# Reading a minibinder's interface with shikimate kinase

The surface this binder covers on shikimate kinase from Chloroflexota is mostly helical, a stretch of alanines, methionines and leucines bordered by polar and charged side chains. The minibinder, 67 residues long, lays two helices across it.

Target sequence: MTGIPERIALVGLSGSGKSTVARLLAGRLGWHMCDTDAMVEQMTGRSIPALFAEEGEAAFRECESAALAAALARTPVVIATGGGIVVRESNRVLLKDQALVVWLDAPTAVLIARLRTHEEERPLLAGDDPAVRLEALRAARLPFYRQVAHLILDTSQMSPLQVAERIIAVVTRTEN

Starting binder: RKSAEERRRIFRENLRDFIRFVERLIRRAEEGDGEEVREAIRSAIRAFAKLFRIFRRRLEEEERRRR

Modelled complex:
Amino acid sequence: MTGIPERIALVGLSGSGKSTVARLLAGRLGWHMCDTDAMVEQMTGRSIPALFAEEGEAAFRECESAALAAALARTPVVIATGGGIVVRESNRVLLKDQALVVWLDAPTAVLIARLRTHEEERPLLAGDDPAVRLEALRAARLPFYRQVAHLILDTSQMSPLQVAERIIAVVTRTEN
Amino acid sequence: RKSAEERRRIFRENLRDFIRFVERLIRRAEEGDGEEVREAIRSAIRAFAKLFRIFRRRLEEEERRRR
């Protein structure tokens, strides 16, 4: 990626702060902000749980890919992606080709703690042993996050604002 | 609460943006050796077709309920 990017995509597991950081980053840059999960819900008229139940995971992954492509068209843009955006190879190709990809990483324990404090995301902790489930997701998806990322940030000791400022510092250095 | 008209507007705007993005990428891919990118574009087109069918089904359900 050379020159000043026109697209920044945030990837990472739930609890990593993607939507919050994306909103702050887009606000500071004066760019559009997109959230692929929100776009899927807006465009289908269904919540993601309803879409899974009624159409299945494969249908959700198709809608997610469509949302990503639409988000990439809105330059300049910061895109908060769903945690599973990297599962499909076609999404990985488009992300790496079209955007500066930032992986917001954190240890599982930190992700769990953050999910507990966010009412909207707290249902993700429902069911048996969320730490084991989240660690399994992390292990399965790490290679994909690593494959697409241009920048990796360990957010465990950073506020969302600090993360946004760090990303801005990196992208503005490339102006020179 | 979003009306059916508002949902149609949102969908049209996203579809317009998607079409412009795809057109630009197809032109760039035809000028180079980007088979991996071309396949990703084809996948995105198929994905939008699926999303459109889901959206249309939702609108048809809403119209039926209003009758």
């Amino acid at each position: 990626m050379t020159g000043i990017p026109e697209r920044i995509a945030l990837v990472g597991l739930s609890g990593s702060g993607k939507s919050t950081v994306a909103r702050l980053l887009a606000g500071r840059l004066g760019w559009h902000m997109c959230d692929t999960d929100a776009m899927v819900e807006q465009m289908t008229g269904r919540s993601i749980p309803a879409l899974f139940a009624e159409e299945g995971e494969a249908a959700f992954r198709e809608c997610e890919s469509a949302a990503l492509a639409a988000a990439l068209a809105r330059t300049p843009v910061v895109i908060a992606t769903g945690g599973g955006i990297v599962v499909r190879e076609s999404n990985r190709v488009l992300l790496k080709d079209q955007a500066l990809v930032v992986w917001l990483d954190a240890p599982t324990a930190v992700l769990i703690a953050r999910l507990r404090t966010h009412e909207e995301e707290r249902p993700l902790l429902a069911g048996d042993d969320p730490a084991v489930r989240l660690e399994a997701l992390r292990a399965a998806r790490l290679p994909f996050y690593r494959q697409v990322a241009h920048l990796i940030l360990d957010t465990s000791q950073m506020s969302p604002l600090q993360v946004a400022e760090r990303i801005i510092a990196v992208v503005t250095r490339t102006e020179n | 609460r979003k009306s059916a008209e508002e949902r149609r507007r949102i969908f049209r705007e996203n579809l317009r943006d998607f079409i412009r993005f795809v057109e630009r990428l197809i032109r760039r891919a035809e000028e180079g050796d980007g088979e991996e990118v071309r396949e990703a574009i084809r996948s995105a087109i198929r994905a939008f077709a699926k999303l459109f069918r889901i959206f249309r089904r939702r609108l048809e359900e809403e119209e039926r309920r209003r009758r």

All structures here are computer models, and every effect on binding is predicted from them rather than measured. Each mutant is made from, and compared with, the best design so far, called the baseline.

## F21->M + E36->F + V37->H + L51->Y

What do these four substitutions across both helices do? The mutant is predicted to bind far worse, with no reliable placement. Binder F21 had rested on target A69, L72, A73 and Q98, and binder L51 on target M43, C63 and A66. Tyrosine may crowd the latter patch, but no single substitution can be blamed.

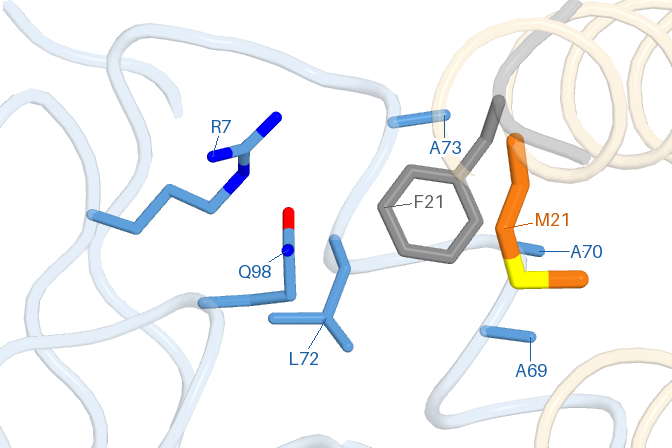
F21->M overlaid on the earlier pose, with the old side chain gray, the new one orange and target residues, including A69, L72, A73 and Q98, blue. Only one of the repeated predictions is pictured each time, with dashes for its possible hydrogen bonds; the text goes by what most predictions agree on, which may be fewer bonds.

## A44->G

Does one methyl group on helix 2 matter? Without it, predicted binding is far worse and the pose uncertain. Binder A44 only grazes target A69, so contacts explain little; glycine's flexibility may destabilize the helix.

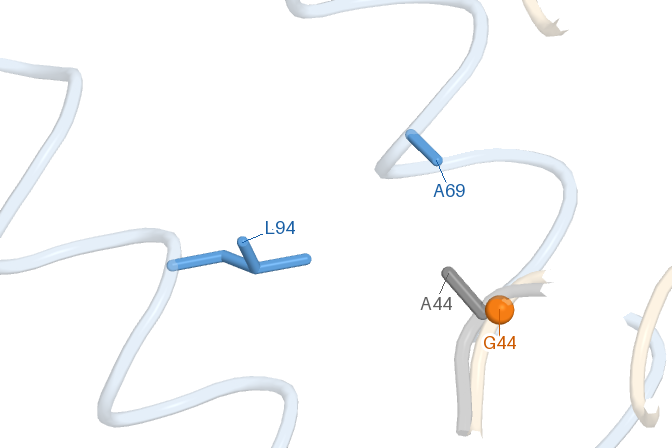
A44->G beside target A69 and L94.

## I10->L + N14->D + F21->R + R58->Q

How do three substitutions on helix 1 and one on helix 2 fare? Together they are predicted to bind far worse, and no dependable complex emerges. Binder N14 had touched target M43, and binder F21 the patch around target A69. New charges beside these nonpolar groups could be costly, though their effects are not separated.

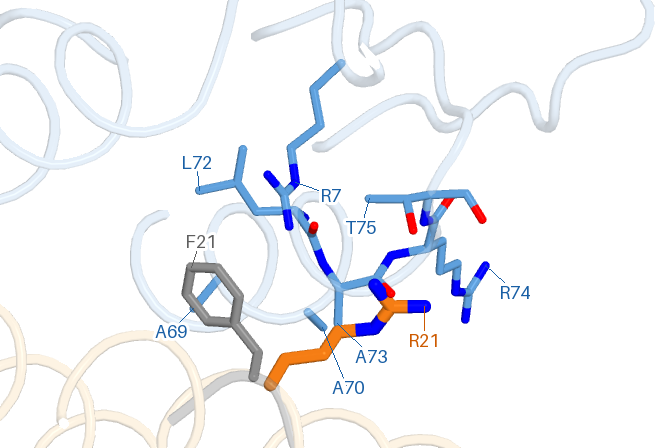
F21->R overlaid on the earlier pose, near target A69, L72, A73 and R74.

## S43->E

What if this helix 2 serine becomes glutamate? The mutant is predicted to bind better and becomes the baseline. Serine had hydrogen-bonded to target R88 and S90. Glutamate lies against S90 and forms a salt bridge with R88, a charge pairing that plausibly explains the gain.

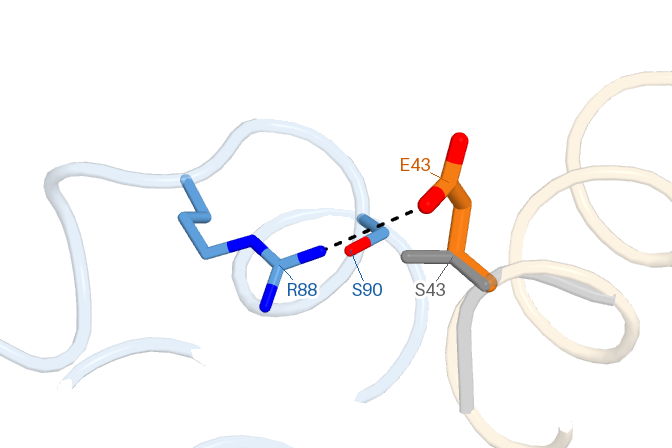
S43->E with target R88 and S90.

## A44->Y

And tyrosine at position 44? This mutant is predicted to bind far better and is carried forward. Where alanine hardly reached the target, tyrosine packs against its S65, A69, S90 and L94, hydrogen-bonding to N91 and to the backbone of S90 and N91. The ring apparently fills vacant space while anchoring its hydroxyl, outweighing binder F21's lost contacts with target L72, A73 and Q98.

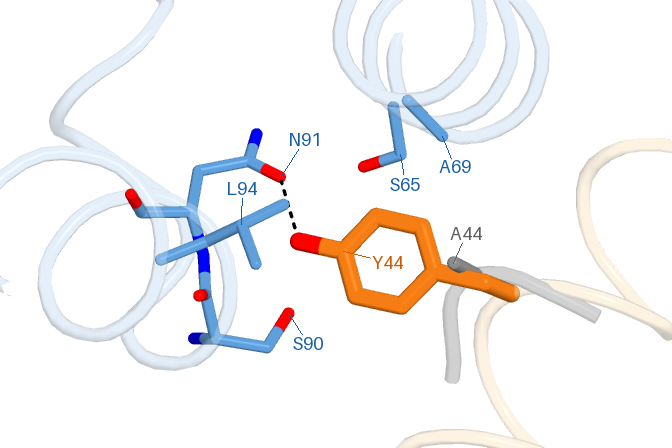
A44->Y among target S65, A69, S90, N91 and L94.

## N14->Y + K50->V

What comes of a ring on helix 1 and a valine on helix 2? Predicted binding is better, and both stay. Binder Y14 keeps asparagine's neighbors, target M43 and R74, adds M39, and hydrogen-bonds to Q42 instead of R74. Binder V50 touches target A59 and E62 just as lysine did, making tyrosine the likelier contributor.

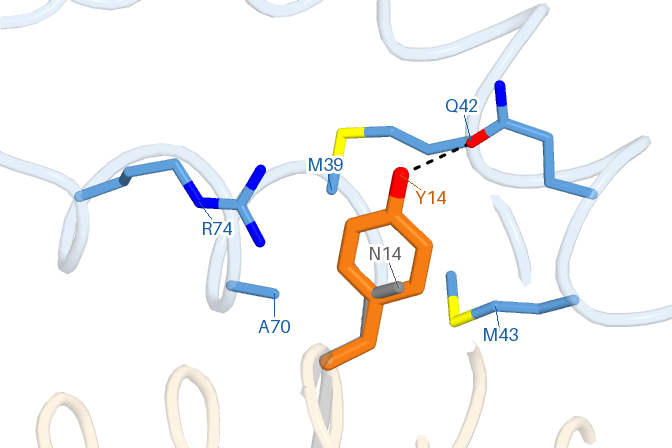
N14->Y with target M39, Q42, M43 and R74.

## F21->V + I54->R

Suppose position 21 shrinks while 54 gains a charge? The pair is predicted to bind far worse, without a trustworthy pose. Binder F21 had covered target A69 and L94, and binder I54 target T44, L51 and E55. Arginine may fit isoleucine's site poorly, but either substitution could be responsible.

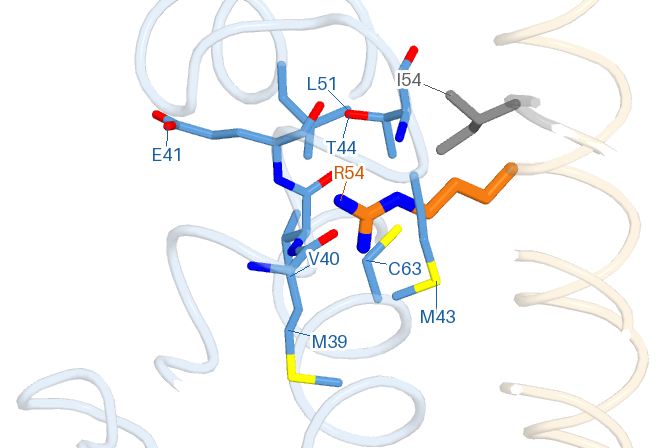
I54->R overlaid on the earlier pose, near target M43, T44, L51 and C63.

## R28->E

What does reversing this helix 1 charge do? The mutant is predicted to bind about as well, so the baseline stands. A salt bridge to target D97 disappears, and glutamate merely brushes target Q98. That bridge seems to contribute little.

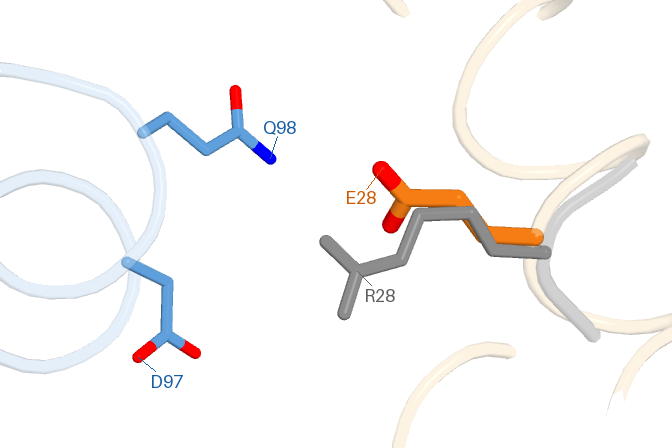
R28->E near target D97 and Q98.

## R7->L + L15->R + F21->E + A40->L

How does this reshuffling of charges and leucines turn out? It is predicted to bind better, and all four substitutions enter the baseline. Binder L40 reaches target S90, where alanine had no steady contact. Binder E21 keeps target A69 but gives up L94, which binder L25 now touches. Binder positions 7 and 15 make little or no contact. This mutant alone cannot apportion the credit.

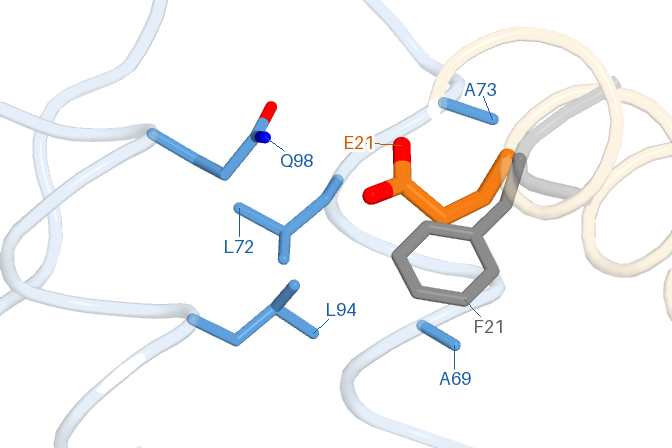
F21->E with target A69, L94 and Q98.

## F18->L

What happens when leucine replaces this helix 1 ring? Binding is predicted to be far worse. Phenylalanine had pressed on target A66 and A69, which leucine scarcely reaches. Alanines protrude so little that the binder probably must supply the bulk.

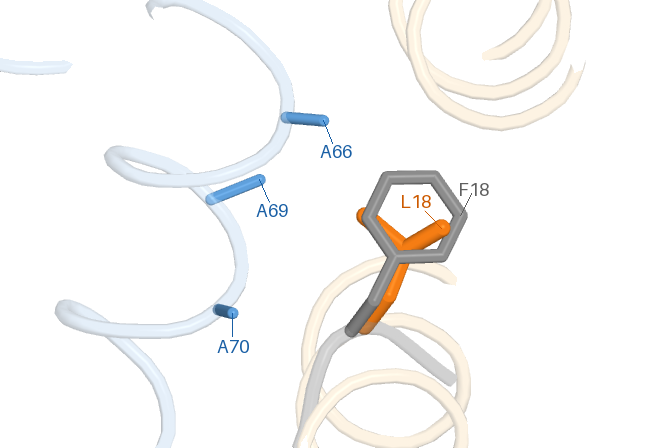
F18->L opposite target A66, A69 and A70.

## L40->A

What if position 40 returns to alanine? The mutant is predicted to bind worse. Packing against target S90 fades to a glancing touch, which suggests that leucine supplied at least part of the earlier four-substitution gain.

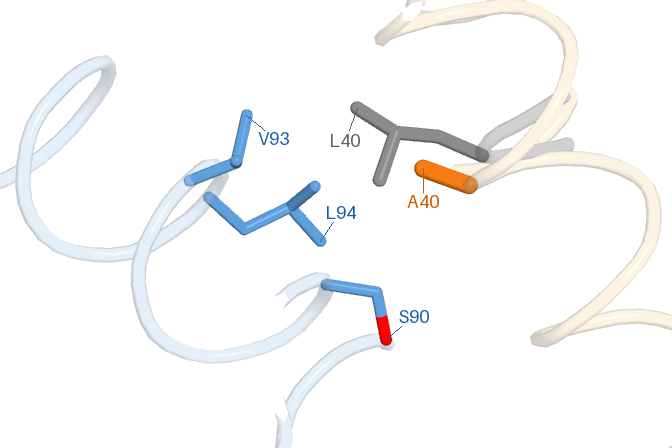
L40->A beside target S90, V93 and L94.

## R28->Y + E43->G + I54->N + R58->Y

Where do two tyrosines, a glycine and an asparagine lead? To far worse predicted binding, with no convincing placement. Binder E43 had hydrogen-bonded to target S90, binder R58 to the backbone of target G45, and binder I54 had packed against target L51. Lost contacts and a helix loosened by glycine could both contribute.

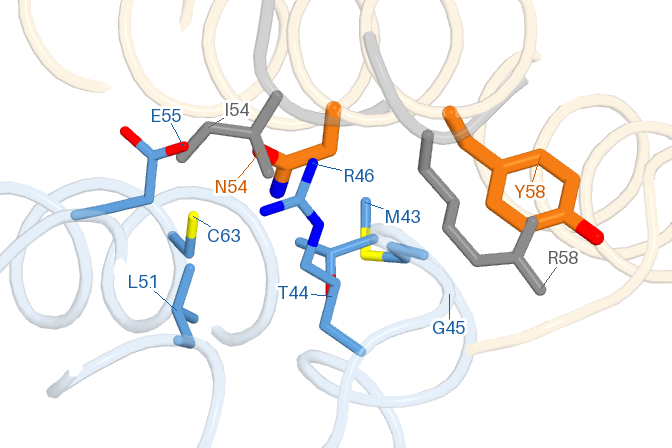
I54->N + R58->Y overlaid on the earlier pose, near target T44, G45, R46 and L51.

## F48->V + R57->K

What if two helix 2 residues change shape but keep their chemical class? The mutant is predicted to bind far worse. Binder K57 preserves the salt bridge to target E55, whereas binder V48 nearly loses target A66, and binder Y44 loses its hydrogen bond to the target's S90 backbone. The missing ring is the likelier cause, though it is not tested alone.

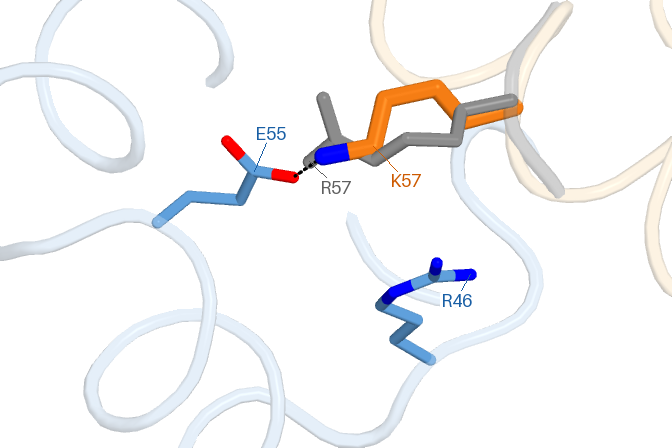
R57->K with target R46 and E55.

## A47->V

How does valine compare with alanine at this helix 2 position? It is predicted to bind far worse, and the pose becomes unreliable. Binder A47 sits against target E62, probably too closely to admit a branched side chain. Valine also favors helices less.

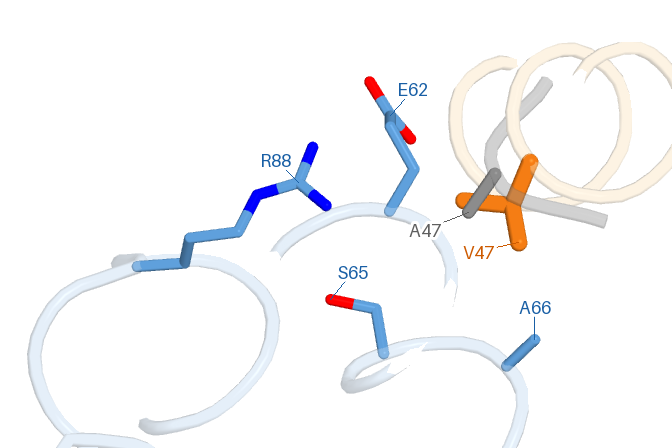
A47->V near target E62, S65 and A66.

## V50->K

Does restoring lysine at 50 make a difference? Predicted binding is essentially unchanged, and valine stays. Both side chains lie against target A59 and E62, supporting the inference that binder Y14 drove the earlier paired gain.

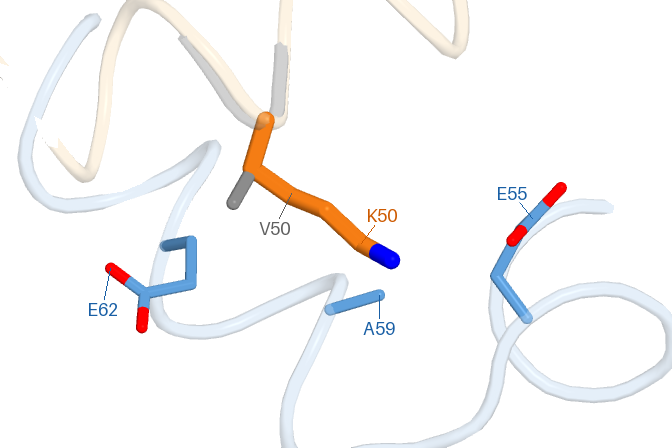
V50->K with target E55, A59 and E62.

## Y14->W + D17->W + A47->H + I54->Y

What about four aromatic substitutions at once? The result is predicted to bind far worse and cannot be placed with confidence. Binder D17 can no longer form its salt bridge with target R74, and binder Y14's hydrogen bond to target Q42 is at risk. Histidine may also crowd position 47, as suspected for valine, but the causes remain entangled.

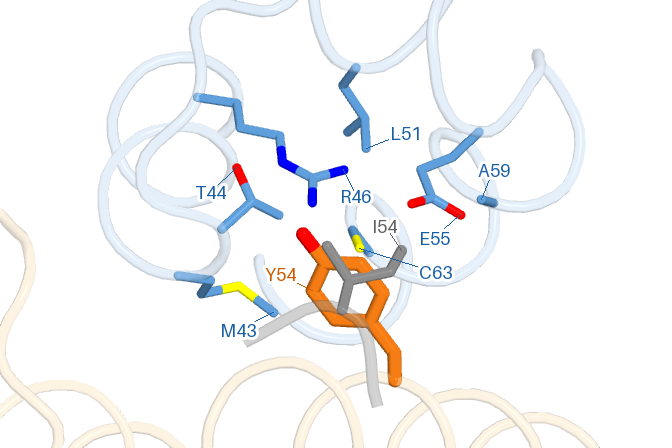
I54->Y among target T44, L51, E55 and A59.

## E21->Q + E43->D

What follows when one glutamate turns neutral and another shortens? The mutant is predicted to bind much like the baseline, which is retained. Binder Q21 adds hydrogen bonds to target Q98 and the A69 backbone, while binder D43 touches target S90 without glutamate's hydrogen bond. These effects may cancel, or each may be small.

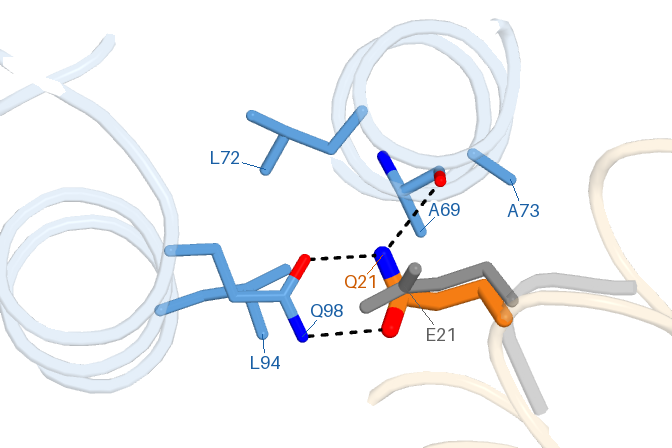
E21->Q near target A69, L72 and Q98.

## R24->W + F55->D

What if helix 1 gains a ring while helix 2 trades one for an acid? Far worse binding is predicted, with no credible pose. Contacts do not explain this: binder R24 sat near the like-charged target R7, and binder F55 only skimmed target M43 and T44. Tryptophan might clash, or F55 might support the binder's own fold.

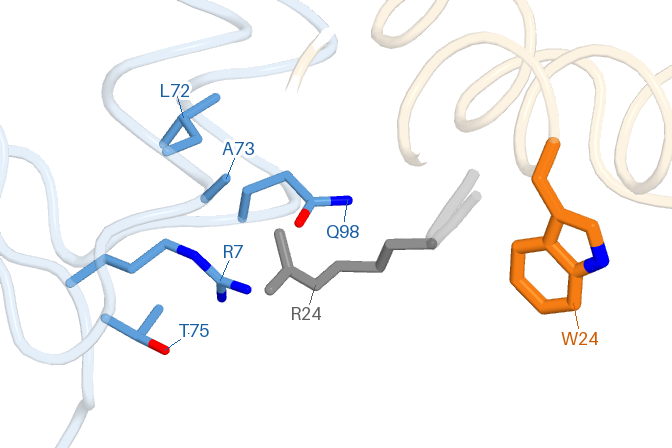
R24->W overlaid on the earlier pose, near target R7, L72, A73 and Q98.

## What the target wants

The best design carries R7->L + N14->Y + L15->R + F21->E + A40->L + S43->E + A44->Y + K50->V. It is predicted to bind far better than the start, with a confidently modelled interface.

Its sequence: RKSAEELRRIFREYRRDFIREVERLIRRAEEGDGEEVRELIREYIRAFAVLFRIFRRRLEEEERRRR

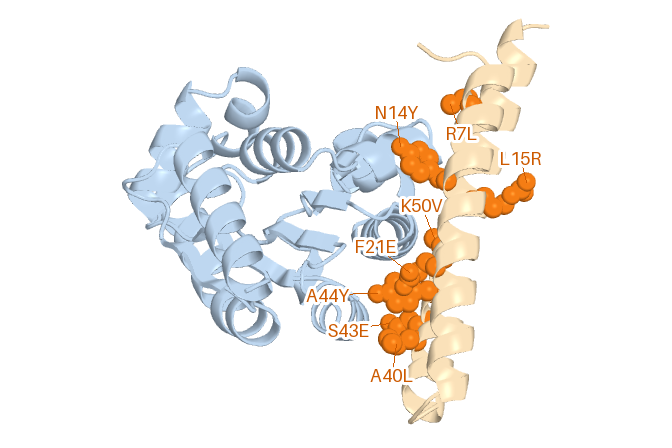
The whole final complex, with the target pale blue, the binder pale orange and side chains that differ from the start as orange spheres.

The predictions favor aromatic side chains over the target's alanine-rich helix: binder F18, probably F48, and Y44, which combines packing with hydrogen bonds around target S90 and N91. Nearby, they favor leucine at binder position 40 and glutamate over serine at 43. Tyrosine at 14 appears to suit the patch around target M39 and Q42.

Binder positions 28 and 50 tolerate the alternatives tried, and 21 need not be aromatic. Binder L51 and I54 seem worth keeping aliphatic, although they change only alongside other residues. The predictions argue against glycine at 44, added bulk at 47, and smaller side chains where rings reach the target's alanines.